# Reading a nanobody interface, residue by residue

The target is a phenazine biosynthesis-like protein from Alphaproteobacteria.

Target sequence: MRRDGDRLALRLPRLDPAPVDPPEGLGRALGAAPTKVLRAHYAPDEWDDVAVFATEDEVAALAPDFAALVRVGGGAGRSRGVICTAPAAKGGDFVSRYFAPAAGIDEDPFTGSAHGVLVPFWAARLGRDTLSARQISARGGAADCLLGDTVVTLTGRAVTYLRGEIEI

Starting nanobody, numbered sequentially along the chain: QVQLVESGGGLVQPGGSLRLSCAASGFYFEYYTMYWVRQAPGKGPEWLSHMDPNDGYAKYTDSVKGRFTISRDNAKNTLYLQMNSLKPDDTAVYYCVAILFGGAGLRYWGQGTQVTVSS

Predicted starting complex, target first:
């Protein structure tokens, strides 16, 4: 999938997360306890945690203590950010929010890399390789997702590839 | 212990060519967008080109388009820059940079390699 009218296709590296014991203090920092935590490594000492919640409303209501969240994910070989996710209740298959205060971004409006992690997780859980996602930050975004063997393909008007435009 | 090590710089006459390499280790190369950045004396950094990890998509700044070619070999954890038709204005330290594909992440920088274009 490439270009489809005014819709863009983004091909993300697939990265299947693995279950971990919840880091101490994560639920407290988020303001709610996830039912499950997984981890996706981009390097031996760089990862995102995936915090799974039972309902979309729980994810929507999150108001993290960002200072506390930095302490959970701080230090070498620790979480860079937390992907919060749940089954969708208001359209689509799953929802997400992404918090990375240690990386200087309290909440990222739409996180491409997170979907390379979330789509394998939800595809396995829902038994399908075609999914509909919503990231439900204030700005937000929605994408159609296709799970492939080595990549995840996102399509949608709100899908934005974040590249090149980086301050040094 | 992330490392990005550039090589292949040197002194070259105008109109000449060089091929830069960047050997990467300590991270999973296939998850990162790779960049070439140069900094001439007394100037700010100039972002020249980047290549996405999976689909061969590459972008170039106008000043190098048609003269420089970025490529990557994920099996060898190596990034390349083929530089042709070099000009004195291309004189700079050239850096390899790795940034997680999709935006949020650590930025890994090499130490740079000097390219000098002079008659």
């Amino acid at each position: 999938m490439r270009r489809d009218g005014d819709r863009l296709a983004l091909r993300l590296p697939r990265l299947d997360p693995a279950p971990v014991d919840p880091p101490e203090g994560l639920g407290r920092a988020l303001g709610a306890a996830p039912t499950k935590v997984l981890r996706a490594h981009y390097a031996p000492d760089e990862w995102d945690d995936v915090a799974v919640f039972a309902t979309e409303d729980e994810v929507a209501a999150l108001a993290p203590d960002f200072a506390a969240l930095v302490r959970v994910g701080g230090g070498a070989g620790r979480s860079r950010g937390v992907i919060c996710t749940a089954p969708a209740a208001k359209g689509g298959d799953f929802v997400s929010r992404y918090f990375a205060p240690a990386a200087g971004i309290d909440e990222d409006p739409f996180t491409g890399s997170a979907h390379g992690v979330l789509v394998p997780f939800w595809a396995a859980r829902l038994g399908r390789d075609t999914l509909s996602a919503r990231q439900i930050s204030a700005r937000g975004g929605a994408a159609d997702c296709l799970l492939g063997d080595t990549v995840v393909t996102l399509t949608g008007r709100a899908v934005t590839y974040l590249r090149g435009e980086i301050e040094i | 212990q992330v490392q990005l090590v550039e090589s292949g710089g040197g002194l070259v006459q105008p109109g000449g060519s060089l091929r830069l390499s960047c050997a990467a280790s300590g991270f999973y190369f296939e998850y990162y967008t790779m960049y070439w950045v140069r900094q001439a004396p007394g100037k700010g950094p100039e972002w020249l080109s980047h290549m996405d990890p999976n689909d061969g998509y590459a972008k170039y700044t106008d000043s190098v388009k048609g003269r420089f070619t970025i490529s990557r070999d994920n099996a060898k954890n190596t990034l390349y820059l083929q530089m042709n038709s070099l000009k004195p204005d291309d004189t700079a330290v050239y850096y390899c940079v790795a940034i997680l594909f999709g935006g949020a992440g650590l930025r890994y920088w090499g130490q740079g390699t000097q390219v000098t274009v002079s008659s």

All structures and effects on binding described here come from computation, not from experiment.

## The CDR1 and CDR3 loops

Round 1. What happens when the binder's Phe101, in CDR3, changes to Val?

Result: The replacement is predicted to be neutral. Phe101 lies along the target's strand from Leu10 to Pro13, while the shorter Val reaches only Leu12 and Pro13. Binder Asp55 gains contact with target Arg11, but binder Tyr32 and Trp47 lose some packing. The full ring appears dispensable, and the starting sequence remains the working design.

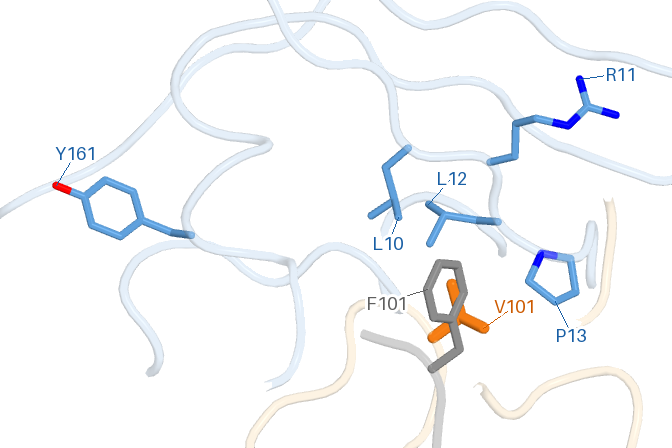
Phe101 to Val beside target Leu10 to Pro13, with the old side chain gray, the new one orange and target residues blue. Here and below, any dashes link polar atoms that lie close in one sampled model; the discussion ignores those that don't recur across predictions.

Round 2. How does the binder respond to Tyr28 to Thr in CDR1, together with Phe101 to Ile?

Result: The pair underperforms in silico and is not kept. Tyr28 covers the target's His41, Tyr42, Ala43 and Pro44, and its backbone hydrogen-bonds to that of Tyr42. The variant has no reliable pose to inspect. Since position 101 tolerates Val, losing the Tyr28 ring is the likelier cause, though neither replacement is isolated.

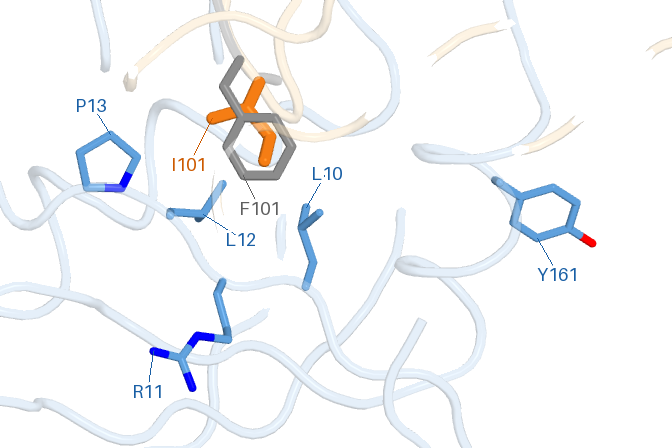
Phe101 to Ile, with target Leu10, Arg11, Leu12 and Pro13.

Round 3. What follows from Tyr31 to Gln and Thr33 to Leu, both in CDR1?

Result: This combination is computed to be strongly unfavorable and is dropped. Tyr31 rests against target Pro13 and Leu15, whereas Thr33 has no consistent partner on the target. Gln may cover that nonpolar patch poorly, or Leu may crowd the loop; with the variant's placement uncertain, either is possible.

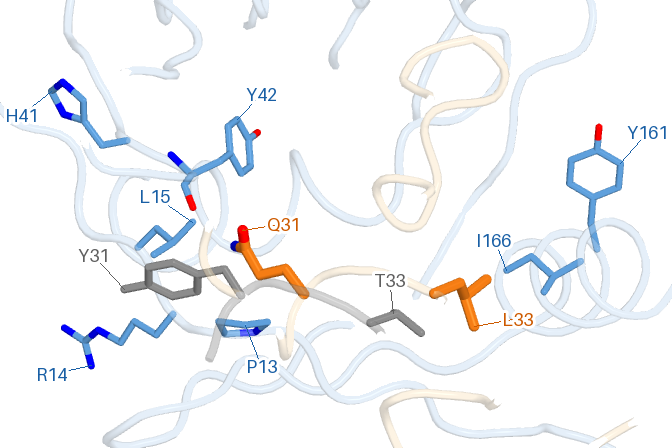
Tyr31 to Gln and Thr33 to Leu, with target Pro13, Arg14, Leu15, His41 and Tyr42.

Round 4. Within CDR3, what is the effect of Leu100 to Ile plus Tyr108 to Leu?

Result: The variant underperforms by a wide margin in silico and is set aside. Leu100 sits among target Tyr42, Arg80 and Ser113, and Tyr108 hydrogen-bonds to target Glu46. No dependable complex emerges. Still, a Leu side chain cannot make that bond, and Ile branches closer to the backbone than Leu does, so both replacements could contribute.

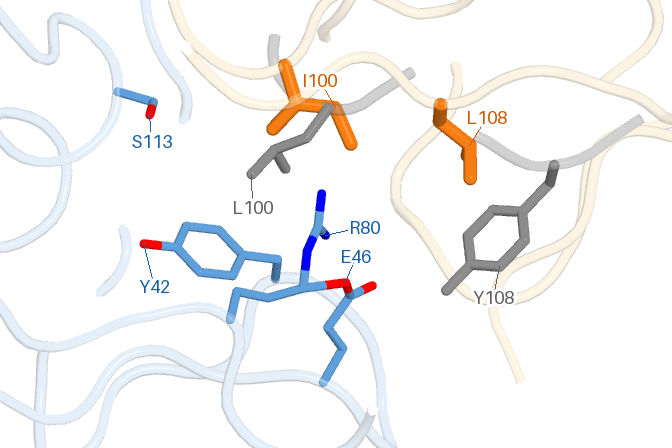
Leu100 to Ile and Tyr108 to Leu, with target Tyr42, Glu46, Arg80 and Ser113.

Round 5. What does Gly102 to Phe do in the middle of CDR3?

Result: It is predicted to be highly deleterious, so the working design is unchanged. Gly102 only grazes target Gly112, Ser113 and Leu162. Phe adds considerable bulk and restricts the backbone, which this particular sequence may not accommodate, but the modelled pose is too uncertain to show a cause.

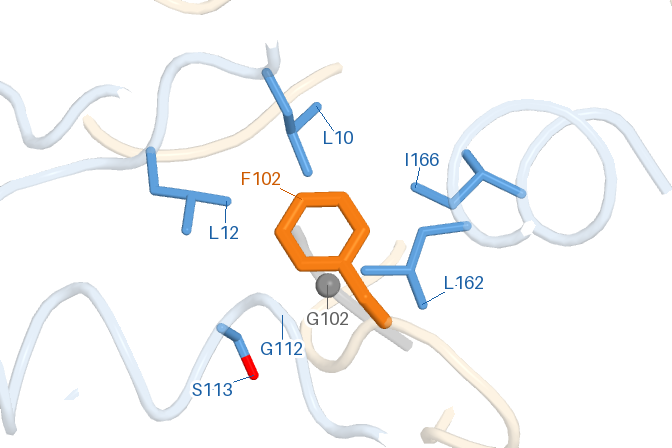
Gly102 to Phe, with target Leu10, Leu12, Gly112, Ser113 and Leu162.

Round 6. How does Tyr31 to Asp in CDR1 fare alongside Gly105 to Ser in CDR3?

Result: The computed effect is very unfavorable, and both are discarded. Asp would put a short, charged group where the Tyr31 ring meets target Pro13 and Leu15. Gly105 just brushes target Arg80, and Ser could stiffen the loop there. Without a trustworthy pose, both explanations are inferences.

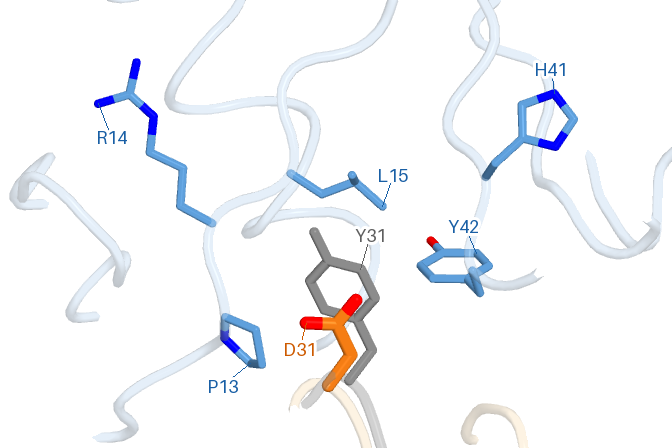
Tyr31 to Asp, overlaid on the earlier design's pose, with target Pro13, Arg14 and Leu15.

## CDR2 and the middle of CDR3

Round 7. What comes of combining Asn54 to Val in CDR2 with Gly102 to Phe?

Result: The pair outperforms the working design in silico and takes its place. Asn54 touches target Pro13 and Val151; Val keeps those neighbors and adds Arg11 and Leu12. Phe102 settles against target Leu10, Leu12, Gly112 and Arg163, and its backbone hydrogen-bonds to Ser113. Elsewhere, binder Asp55 forms a salt bridge with target Arg11, and binder Tyr31 bonds to the backbone of target Arg14.

Both new side chains are nonpolar, which suits the surface around target Leu12. Given round 5, Phe102 appears to need Val54 in order to be useful. Val54 is not tested alone, so its own share is unknown.

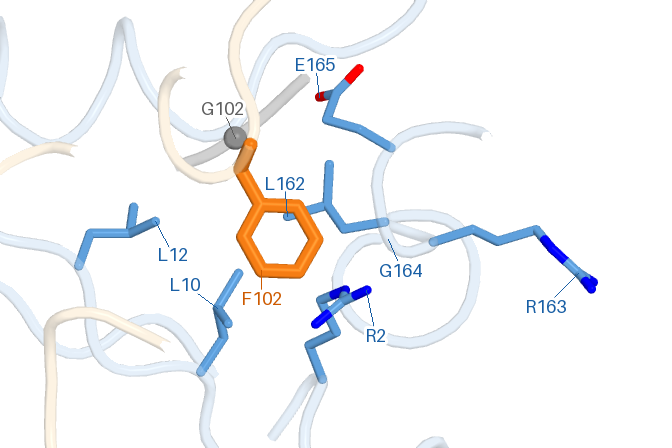
Gly102 to Phe, with target Leu10, Leu12, Leu162 and Arg163.

Round 8. What happens with Asp52 to Glu in CDR2 and Gly103 to Asn in CDR3?

Result: Together they are predicted to be beneficial, and both join the working design. Asp52 has no stable target contact, but Glu, one carbon longer, reaches target Arg163 and forms a salt bridge. Gly103 merely skims target Arg80 and Ser113, whereas Asn hydrogen-bonds to Tyr98 and Ser113.

Binder Tyr57 also gains packing against target Arg163, as do Leu100 and Phe101 against target Ser113. Some hydrogen bonds from binder Tyr31, Phe102 and Ala104 are lost. The new polar pairings plausibly outweigh those losses, though the credit cannot be divided.

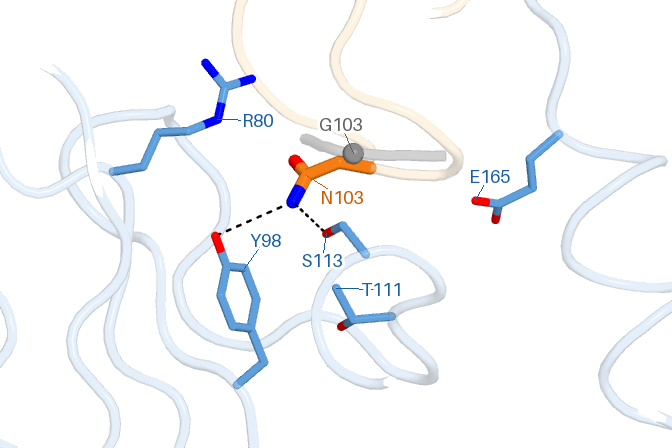
Gly103 to Asn, with target Arg80, Tyr98, Thr111 and Ser113.

Round 9. How do Tyr32 to Arg in CDR1 and Asn103 to Met in CDR3 affect the design?

Result: They are computed to be sharply unfavorable and are not adopted. Tyr32 leans on target Tyr42 and hydrogen-bonds to Glu46. Arg might pair with that acid but lacks the ring, and Met lacks the amide that Asn103 offers target Tyr98 and Ser113. Either loss could matter, and no clear pose distinguishes them.

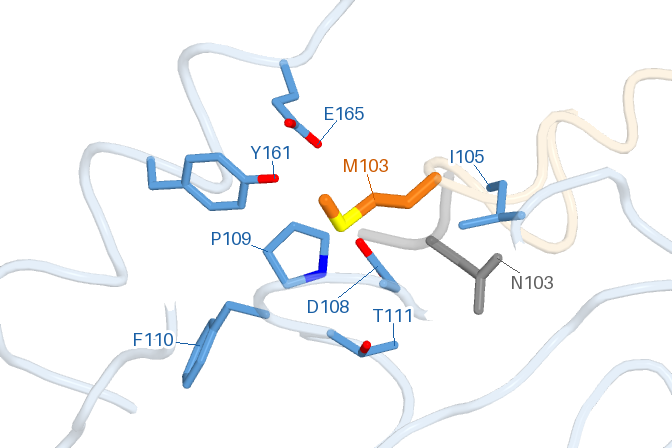
Asn103 to Met, overlaid on the earlier design's pose, with target Ile105, Asp108, Thr111 and Glu165.

## Aromatic positions across the loops

Round 10. What is the outcome of Tyr28 to Val in CDR1 with Ile99 to Gly in CDR3?

Result: In silico, this variant underperforms badly and cannot be placed reliably; it is dropped. Val is probably too small to span target His41 to Pro44 as Tyr28 does. Ile99 has no persistent target contact in the working design, but Gly could loosen the base of CDR3.

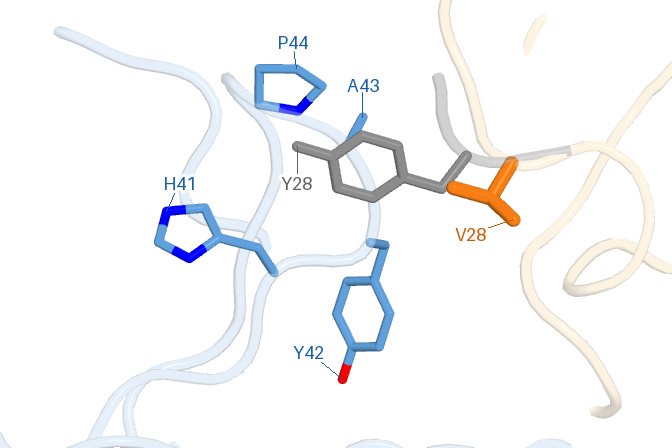
Tyr28 to Val, with target His41, Tyr42, Ala43 and Pro44.

Round 11. What about Tyr31 to His in CDR1, paired with Tyr57 to Leu in CDR2?

Result: The prediction is strongly deleterious, and both tyrosines stay. Tyr31 contacts target Pro13 and Leu15, while Tyr57 lies against target Arg2 and Arg163. His is smaller and more polar than Tyr, and Leu lacks the aromatic face that suits arginine. These are plausible costs, though the variant's pose is unresolved.

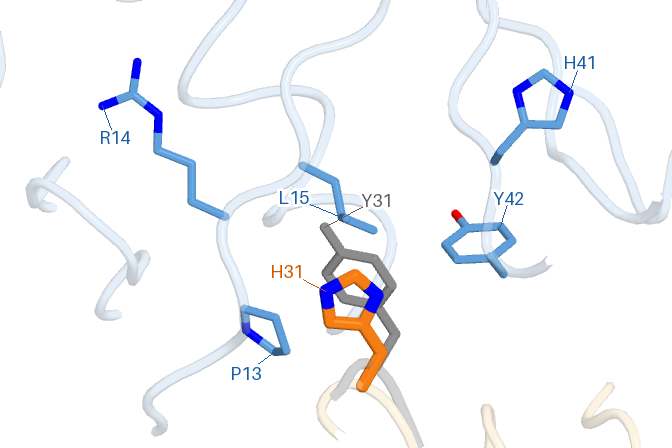
Tyr31 to His, with target Pro13, Arg14 and Leu15.

Round 12. How does CDR3 respond to Leu100 to Glu and Phe102 to Gln?

Result: The pair is computed to be very unfavorable and is not retained. Leu100 nestles among target Tyr42, Arg80 and Ser113. Phe102 now meets target Leu10, Leu12, Gly112, Leu162 and Arg163, with backbone hydrogen bonds to Gly112 and Ser113. The variant yields no convincing complex, perhaps because polar groups are costly to bury here, even with Arg80 near the acid.

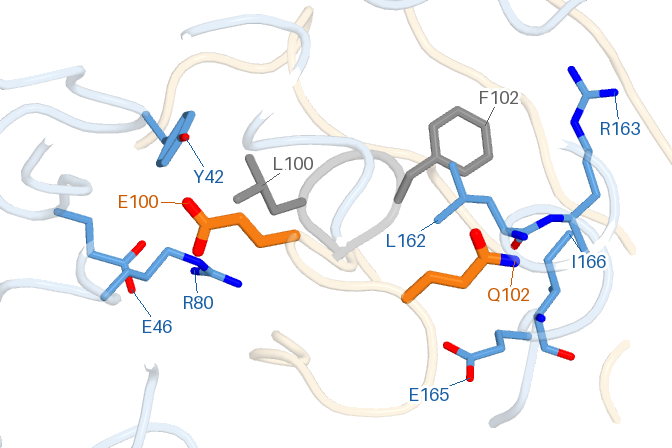
Leu100 to Glu and Phe102 to Gln, overlaid on the earlier design's pose, with target Tyr42, Arg80, Leu162 and Arg163.

Round 13. What do Tyr31 to Trp in CDR1 and Tyr108 to Asn in CDR3 bring?

Result: They underperform severely in silico, leaving the working design as it is. Trp may fit target Pro13 and Leu15 less well than Tyr, and Asn may be too short to reach target Glu46. The pose is again uncertain. Every variant at position 31 fares poorly, but each carries a second replacement.

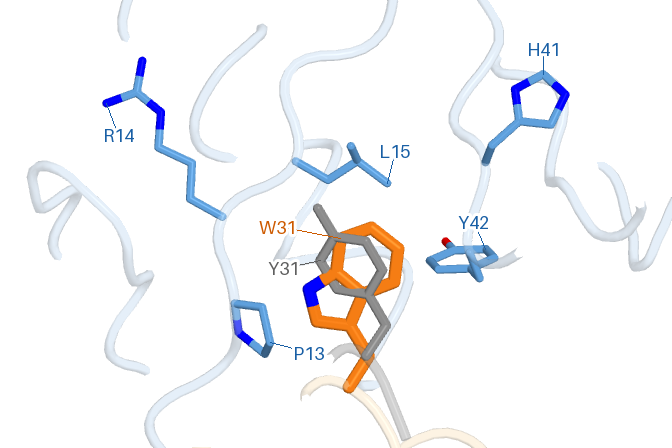
Tyr31 to Trp, with target Pro13, Arg14 and Leu15.

Round 14. What follows when Tyr28 changes to Met in CDR1 and Phe102 to Leu in CDR3?

Result: The effect is predicted to be heavily deleterious, and neither is kept. Both remain nonpolar but give up a flat ring, one over target His41 to Pro44 and the other beside target Leu10, Leu12 and Leu162. No credible pose is available, but the outcome suggests that shape matters at one site or both.

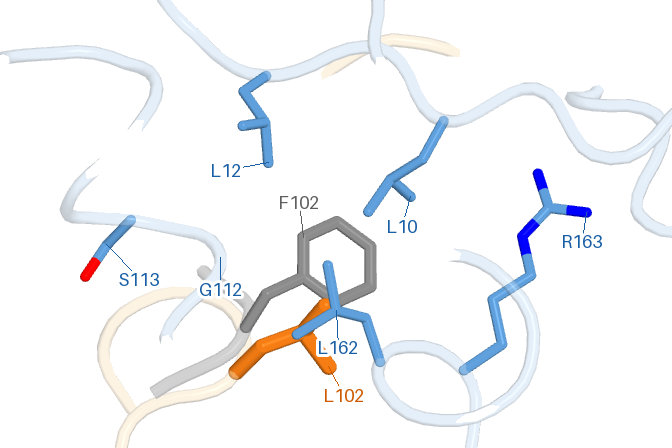
Phe102 to Leu, with target Leu10, Leu12, Gly112, Ser113 and Leu162.

## Along CDR3

Round 15. What does Ala104 to Ser do in CDR3?

Result: It is predicted to be neutral, and Ala stays. Ala104 lightly touches target Ile105 and Asp108, and Ser adds only a glancing contact with Arg80. Binder Asn103 gains a hydrogen bond to target Arg80, while binder Leu106 loses its bond there and its contact with target Ala103. Binder Glu52 also loses packing against target Arg163. Position 104 seems peripheral.

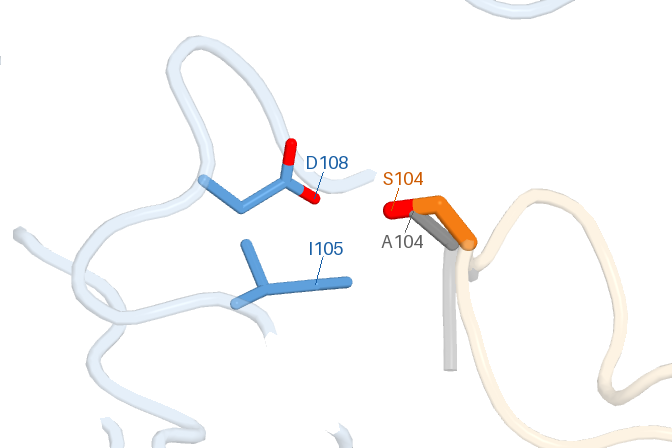
Ala104 to Ser, with target Ile105 and Asp108.

Round 16. How does Phe101 to Val behave in the present working design?

Result: It is computed to be favorable and is carried forward. Phe101 now contacts target Leu12, Pro13, Ser113 and Gly116, while Val touches only Leu12, so the contacts alone do not explain the gain. With Val54 and Phe102 now also against target Leu12, a smaller residue may relieve crowding. That would fit the neutral outcome in round 1, when both were absent.

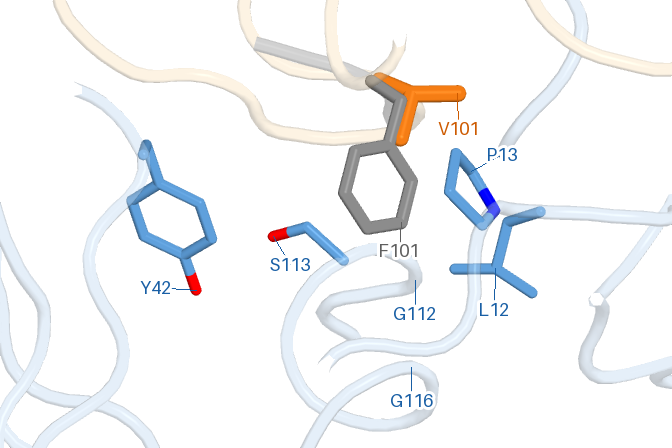
Phe101 to Val, with target Leu12, Pro13, Ser113 and Gly116.

## What this target wants from a binder

The best design overall comes from round 16 and carries Asp52 to Glu, Asn54 to Val, Phe101 to Val, Gly102 to Phe and Gly103 to Asn. It far outperforms the starting nanobody in silico, and its interface is modelled with confidence.

Its sequence is: QVQLVESGGGLVQPGGSLRLSCAASGFYFEYYTMYWVRQAPGKGPEWLSHMEPVDGYAKYTDSVKGRFTISRDNAKNTLYLQMNSLKPDDTAVYYCVAILVFNAGLRYWGQGTQVTVSS

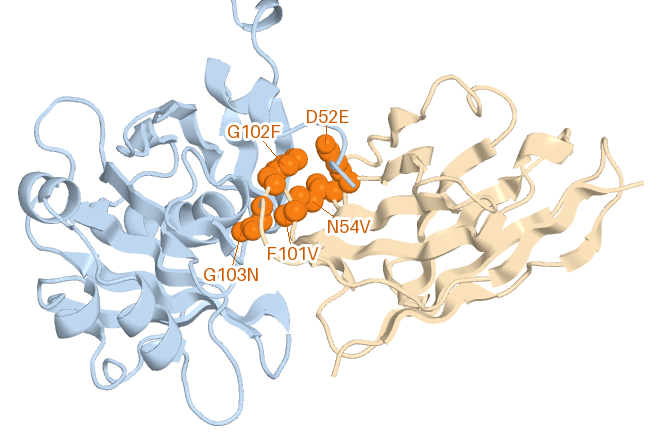
The whole final complex, with the target pale blue, the binder pale orange and side chains that differ from the start as orange spheres.

The predictions favor a fitted nonpolar cluster around target Leu12: Val54, a compact Val101, and Phe102, which also reaches target Leu10 and Leu162. Binder Leu100 sits next door against target Tyr42. Around this center they favor polar groups of suitable reach, with binder Glu52 and Asp55 facing target Arg163 and Arg11, and Asn103 bonding to target Ser113.

They also favor keeping the binder's tyrosines: Tyr28 over target His41 to Pro44, Tyr31 against Pro13 and Leu15, Tyr32 and Tyr108 bonded to Glu46, and Tyr57 against Arg163. This evidence comes from paired replacements, so no single tyrosine is shown to be essential.

The predictions argue against stripping those rings, putting polar side chains at both 100 and 102, or introducing Phe102 without Val54. Here the computed value of a side chain depends on its neighbors in the binder as well as on the target surface it faces.